User: The target is an ESAT-6-like protein from Actinomycetes. Its site is mostly helical, with hydrophobic side chains lying among polar ones. How does a 63-residue minibinder cover the first kind without stranding the second away from water?

Target: MSMIKVTSTELDAVSTQLTATSGDISTQLSSARGHVDGLVNEGWAGAASLSFKELYEEWNRSADQLKVALDGIAAQLKAAAKAYQDTEDSLASQLRG

Starting binder: PSDEEKERIASEILKAFMISDELIESAEKGVDEFEKLAETETDKREVREARSFLNDLKRLKNQ

Co-folded model of the target and the binder:
């Protein structure tokens, strides 16, 4: 396997890992949302619930922003892997003549 | 249960469901690998933003 194919494989693997990490973040966000909704539905109110809601909203926003950033990075890594593979394929085709 | 006790319970729930240290480490490794390839200012900005979000999550986990 050429060095370009090894590099392409490594970049694709990191892209896949980041996509999986982003998916796990989404799962944790959904689970936390379900638990928080449950507390609210049980009539939790007052100053303590407002402080918790502010903390939860900050956490949720930061985690969502990270998820979006990881998805973008994963897409760029996958595009880079493809570009390296296309370069090797083009060179191989030229050499075959 | 008191509002203070409910807040303690809610905090424990968030800690149990917050992004794990393993997921944060996995994200950091992926960002580090992307940084090696970052050539444009757009790429470099994305690295800085991802690290900023990771740092925010670490801070929130320690509260």
């Amino acid at each position: 396997m050429s060095m370009i194919k090894v590099t392409s494989t490594e970049l694709d693997a990191v892209s896949t890992q980041l996509t999986a990490t982003s998916g796990d973040i989404s799962t944790q966000l959904s689970s936390a949302r379900g638990h928080v909704d449950g507390l609210v539905n049980e009539g939790w109110a007052g100053a303590a619930s407002l402080s918790f809601k502010e903390l939860y909203e900050e956490w949720n926003r930061s985690a969502d922003q990270l998820k979006v950033a990881l998805d973008g990075i994963a897409a760029q890594l996958k595009a880079a892997a493809k570009a390296y593979q296309d370069t090797e394929d083009s060179l191989a085709s030229q050499l075959r003549g | 249960p008191s509002d203070e006790e409910k807040e303690r319970i809610a905090s424990e729930i968030l800690k149990a469901f917050m992004i794990s240290d393993e997921l944060i480490e996995s994200a950091e490794k992926g960002v580090d690998e992307f940084e090696k390839l970052a050539e444009t200012e757009t790429d470099k900005r994305e690295v800085r933003e991802a690290r900023s979000f990771l740092n925010d999550l670490k801070r929130l986990k320690n509260q």

Advisor: It has to match side-chain size and polarity position by position. All structures and outcomes here are computed by comparing predicted interfaces, not measured. Each design is judged against the parent, the best one so far.

User: Binder A10 touches target W44 and F52, I19 meets target I25 and Q28, and E46 hydrogen-bonds to target Q76 and the I73 backbone. What do A10Y, I19V and E46Y do?

Advisor: Predicted affinity falls, and no reliable pose emerges. Tyrosine may crowd the aromatic pair, but any of the three substitutions could be responsible.

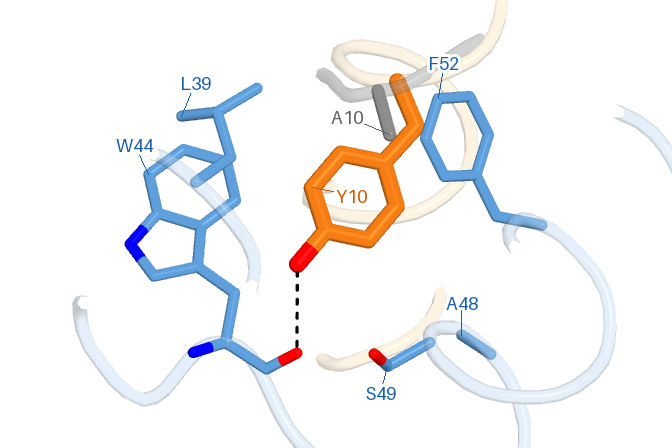
A10Y beside target W44 and F52, with the old side chain gray, the new one orange and target residues blue. Only one of the repeated predictions is pictured each time, with dashes for its possible hydrogen bonds; some don't hold up in repeat predictions, and the text doesn't count them.

User: A27 contacts target L70, G30 grazes target V14, Q17 and L18, and L37 contacts target L11. What about A27Q, G30E and L37W?

Advisor: The design is predicted to bind much more weakly, with its placement uncertain. All three add bulk, and two put polar groups near hydrophobic surface, either of which could disrupt the fit.

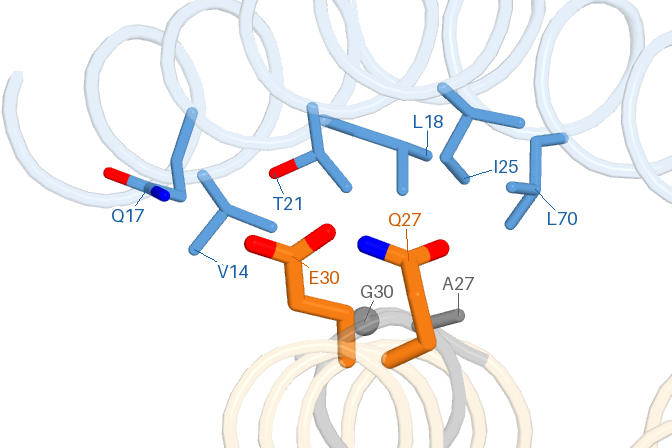
A27Q and G30E near target V14, Q17, L18 and L70.

User: K6 rests against target W44, and F17 against target A32. How do K6L and F17V fare?

Advisor: Predicted affinity rises, making this the parent. Both positions keep their partners, so the contacts don't explain the gain, though leucine may suit the tryptophan ring better than a charged lysine.

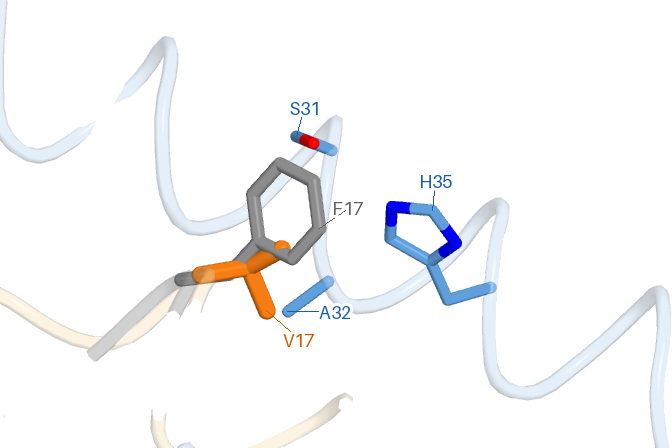
F17V near target S31, A32 and H35.

User: F34 sits against target I73, Q76 and L77, and L37 against target L11. And F34Y with L37T?

Advisor: The predicted loss is large, leaving no trustworthy pose. Each adds a hydroxyl to a largely hydrophobic contact, where shedding water is probably costly.

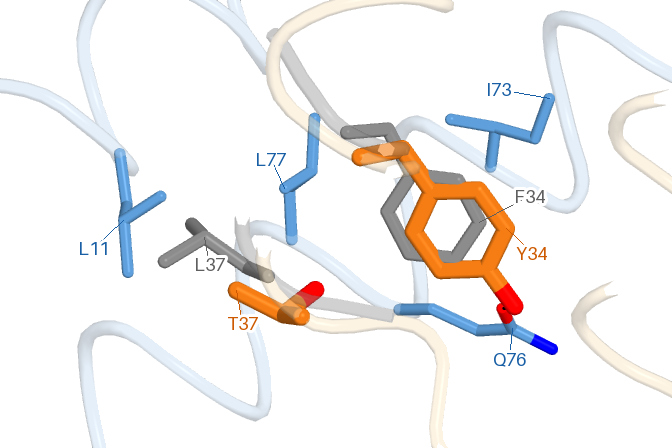
F34Y and L37T near target L11, I73, Q76 and L77.

User: G30A and F53L change the glycine skimming target V14, Q17 and L18, and the ring against target Q65, L66 and A69. What follows?

Advisor: Predicted affinity drops sharply, and the binder cannot be placed reliably. The added methyl may crowd the target, or leucine may cover too little.

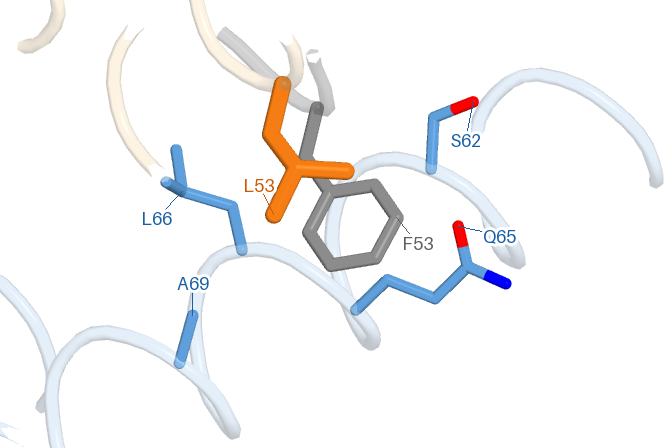
F53L near target Q65, L66 and A69.

User: In this parent, E46 touches target I73, and K61 just reaches target W59. What about E46I and K61R?

Advisor: The pair is predicted to be strongly deleterious. I46 still touches target I73, while R61 has no lasting partner. Such small contact changes leave the loss unexplained.

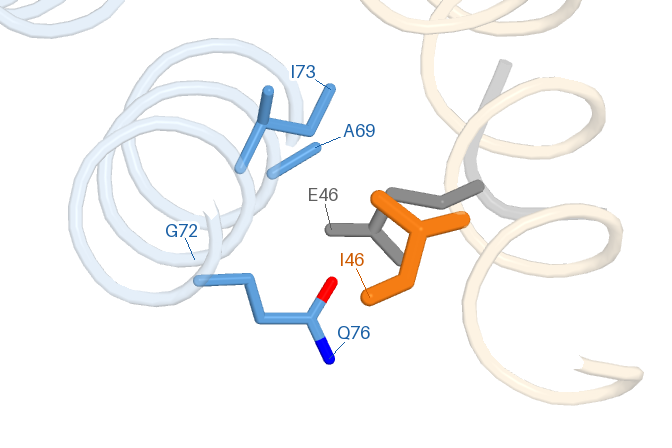
E46I near target A69, I73 and Q76.

User: E7 contacts target A48, and I13 target H35. What happens with E7K and I13K?

Advisor: This design is predicted to bind more tightly and becomes the parent. K7 only brushes target S51, K13 lies against target W44 and F52, and binder L6 moves from target W44 to A48. Lysine's long chain and positive tip can both suit aromatic rings, which may contribute.

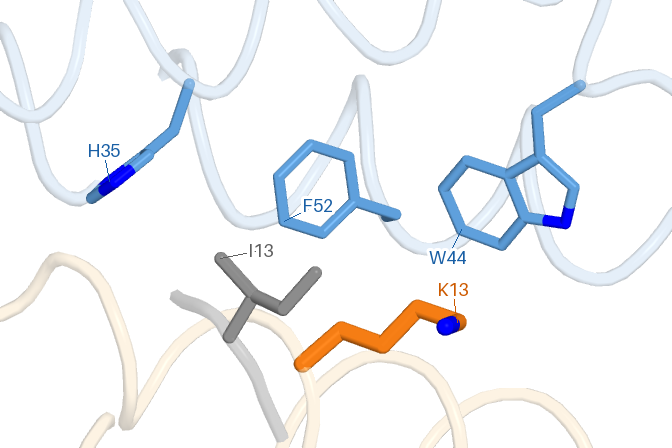
I13K near target H35, W44 and F52.

User: I19 lies against target I25 and Q28, and E46 against target I73. How about I19M and E46H?

Advisor: Predicted binding is far weaker. M19 touches target I25 and L66, and H46 keeps target I73 while hydrogen-bonding to Q76. However, the pose shifts, and binder L6 and K13 lose their partners, which may outweigh the new bond.

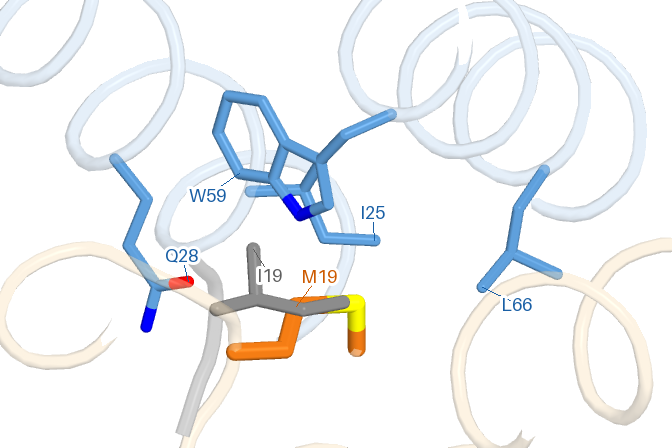
I19M near target I25, Q28 and L66.

User: And I19G with E46F, at those same contacts?

Advisor: They bring a large predicted loss. G19 makes no stable contact, while F46 meets target G72 and I73. Binder D3 gains hydrogen bonds to target W44 and A47, but L6 and K13 lose their partners. Removing the isoleucine plausibly loosens the loop.

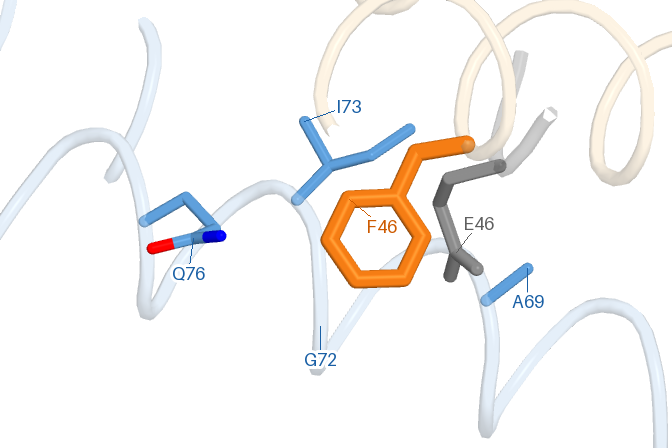
E46F near target G72, I73 and Q76.

User: L6 touches target A48, K29 has no regular partner, and E46 touches target I73. What do L6K, K29E and E46F give?

Advisor: Predicted affinity falls steeply, with no dependable pose. Undoing the earlier leucine, reversing a charge and adding the ring are all possible causes.

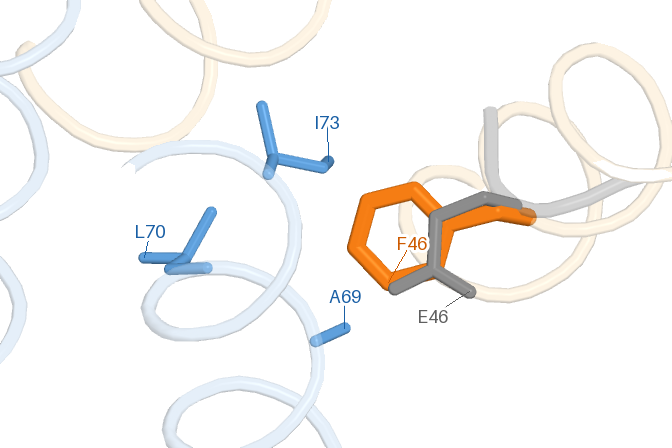
E46F overlaid on the parent's pose, near target A69, L70 and I73.

User: What about G30A, L37E and E46F, where the old residues meet the target around V14, L11 and I73 respectively?

Advisor: The combination is predicted to be highly deleterious, and its pose is unresolved. A carboxylate facing target L11 is a plausible liability, though not an isolated one.

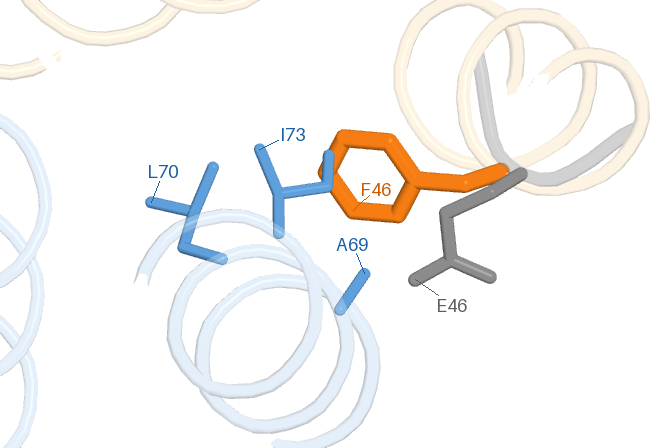
E46F laid onto the parent's pose beside target A69, L70 and I73.

User: G30 and E33 both border target V14. What of G30W and E33V?

Advisor: Much weaker binding is predicted, without a credible pose. Tryptophan probably needs more room than the glycine position offers, so valine's own effect stays unknown.

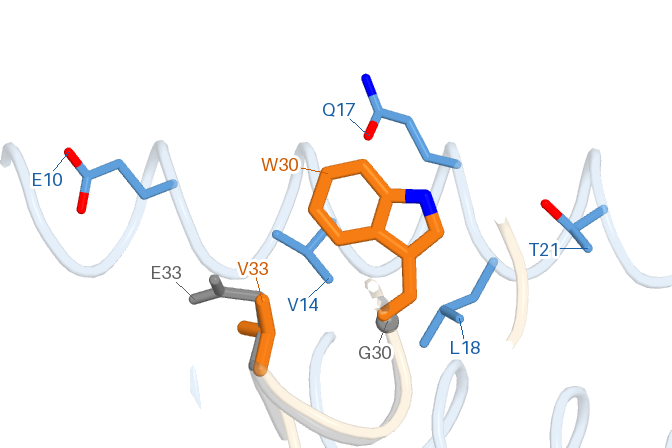
G30W and E33V near target V14, Q17 and L18.

User: V17 meets target A32 and H35, L57 target W59, S62 and A63, and L60 target E58 and W59. How do V17L, L57I and L60Y compare?

Advisor: Predicted affinity declines. L17 keeps its partners, I57 trades target W59 for L66, and Y60 adds target L55. Binder L6 returns to target W44 and L23 gains target T21, but K13 leaves the aromatic pair, perhaps offsetting these additions.

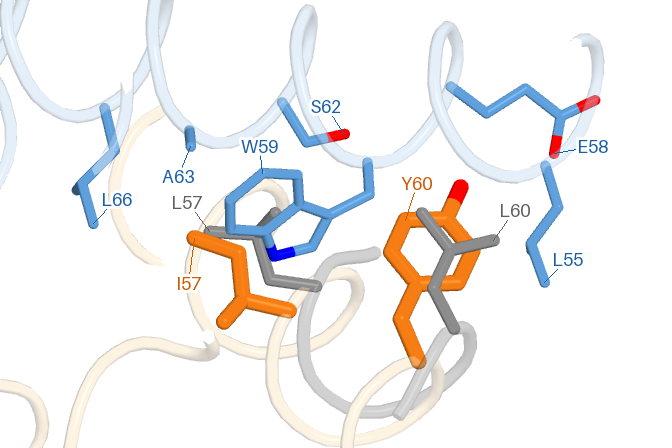
L57I and L60Y near target L55, E58, W59 and L66.

User: L6 contacts target A48, and G30 lightly touches target V14, Q17 and L18. What about L6M with G30A?

Advisor: The result is a large predicted loss. M6 keeps target A48, A30 presses against target Q17 and L18, and binder L23 gains target I25. Binder S26 loses its backbone hydrogen bond to target Q17, suggesting that even a methyl disturbs this close approach.

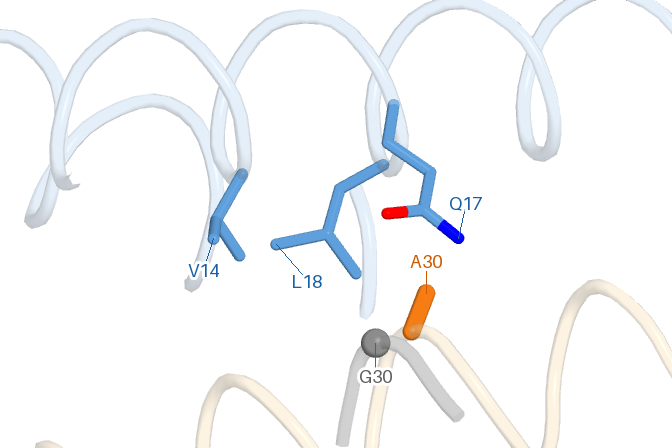
G30A near target V14, Q17 and L18.

User: S26 hydrogen-bonds to target Q17 and T21, E33 touches target V14, and L37 target L11. What do S26E, E33F and L37I do?

Advisor: Together they are predicted to be beneficial and are carried forward. E26 keeps the bond to target T21, F33 spreads across target V6, E10, L11, V14 and L77, and I37 meets target L77. The ring's coverage of that mostly hydrophobic patch is a likely reason, though it is never tried alone.

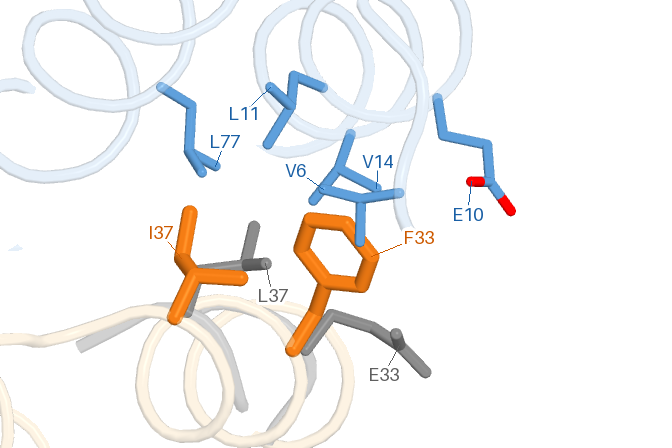
E33F and L37I near target V6, E10, L11, V14 and L77.

User: G30 grazes target V14 and L18, L54 touches target L66, and L57 target S62, A63 and L66. And G30N, L54M and L57S?

Advisor: The design is predicted to bind more weakly. N30 contacts target V14 and L18 and hydrogen-bonds to Q17, but M54 and S57 disengage. Binder E26 also loses target T21, and A27 loses target L70. One new bond apparently cannot repay all that.

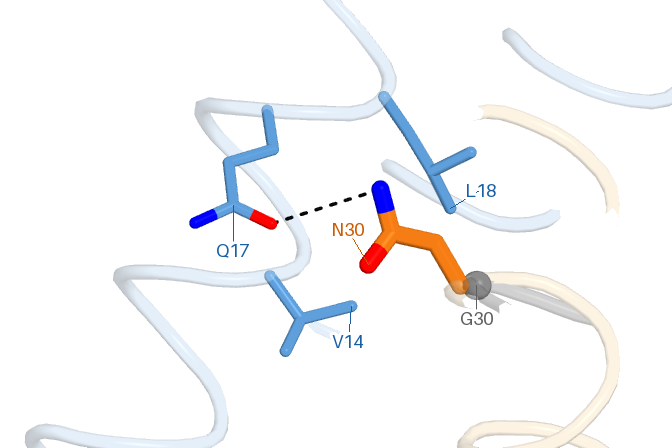
G30N near target V14, Q17 and L18.

User: Which design is best overall?

Advisor: The one carrying K6L, E7K, I13K, F17V, S26E, E33F and L37I. It has a confidently modelled interface and is predicted to bind far more tightly than the start.

Final binder: PSDEELKRIASEKLKAVMISDELIEEAEKGVDFFEKIAETETDKREVREARSFLNDLKRLKNQ

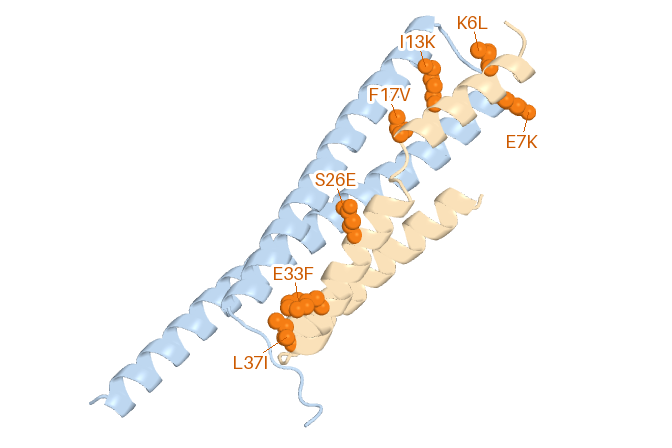
The final complex, with the target pale blue, the binder pale orange and the substituted side chains as orange spheres.

User: What does this target want from a binder?

Advisor: The predictions favor broad hydrophobic coverage. Binder F33, F34 and I37 cover the target around L11, V14, I73 and L77, while F53, L54, L57 and L60 line the stretch from target W59 to A69. Binder L6, A10 and L14 meet target W44 and F52, and a compact V17 faces target A32 and H35. Lysines suit binder positions 7 and 13, which finally touch target A48 and L39. Polar links come from binder E26 to target T21, the I19 backbone to target Q28, and R59 to target E58.

They also favor keeping binder G30, I19 and E46, since every design replacing one fares worse, and avoiding polar or very bulky residues at binder position 37. Substitutions always came in groups, so these preferences remain inferences.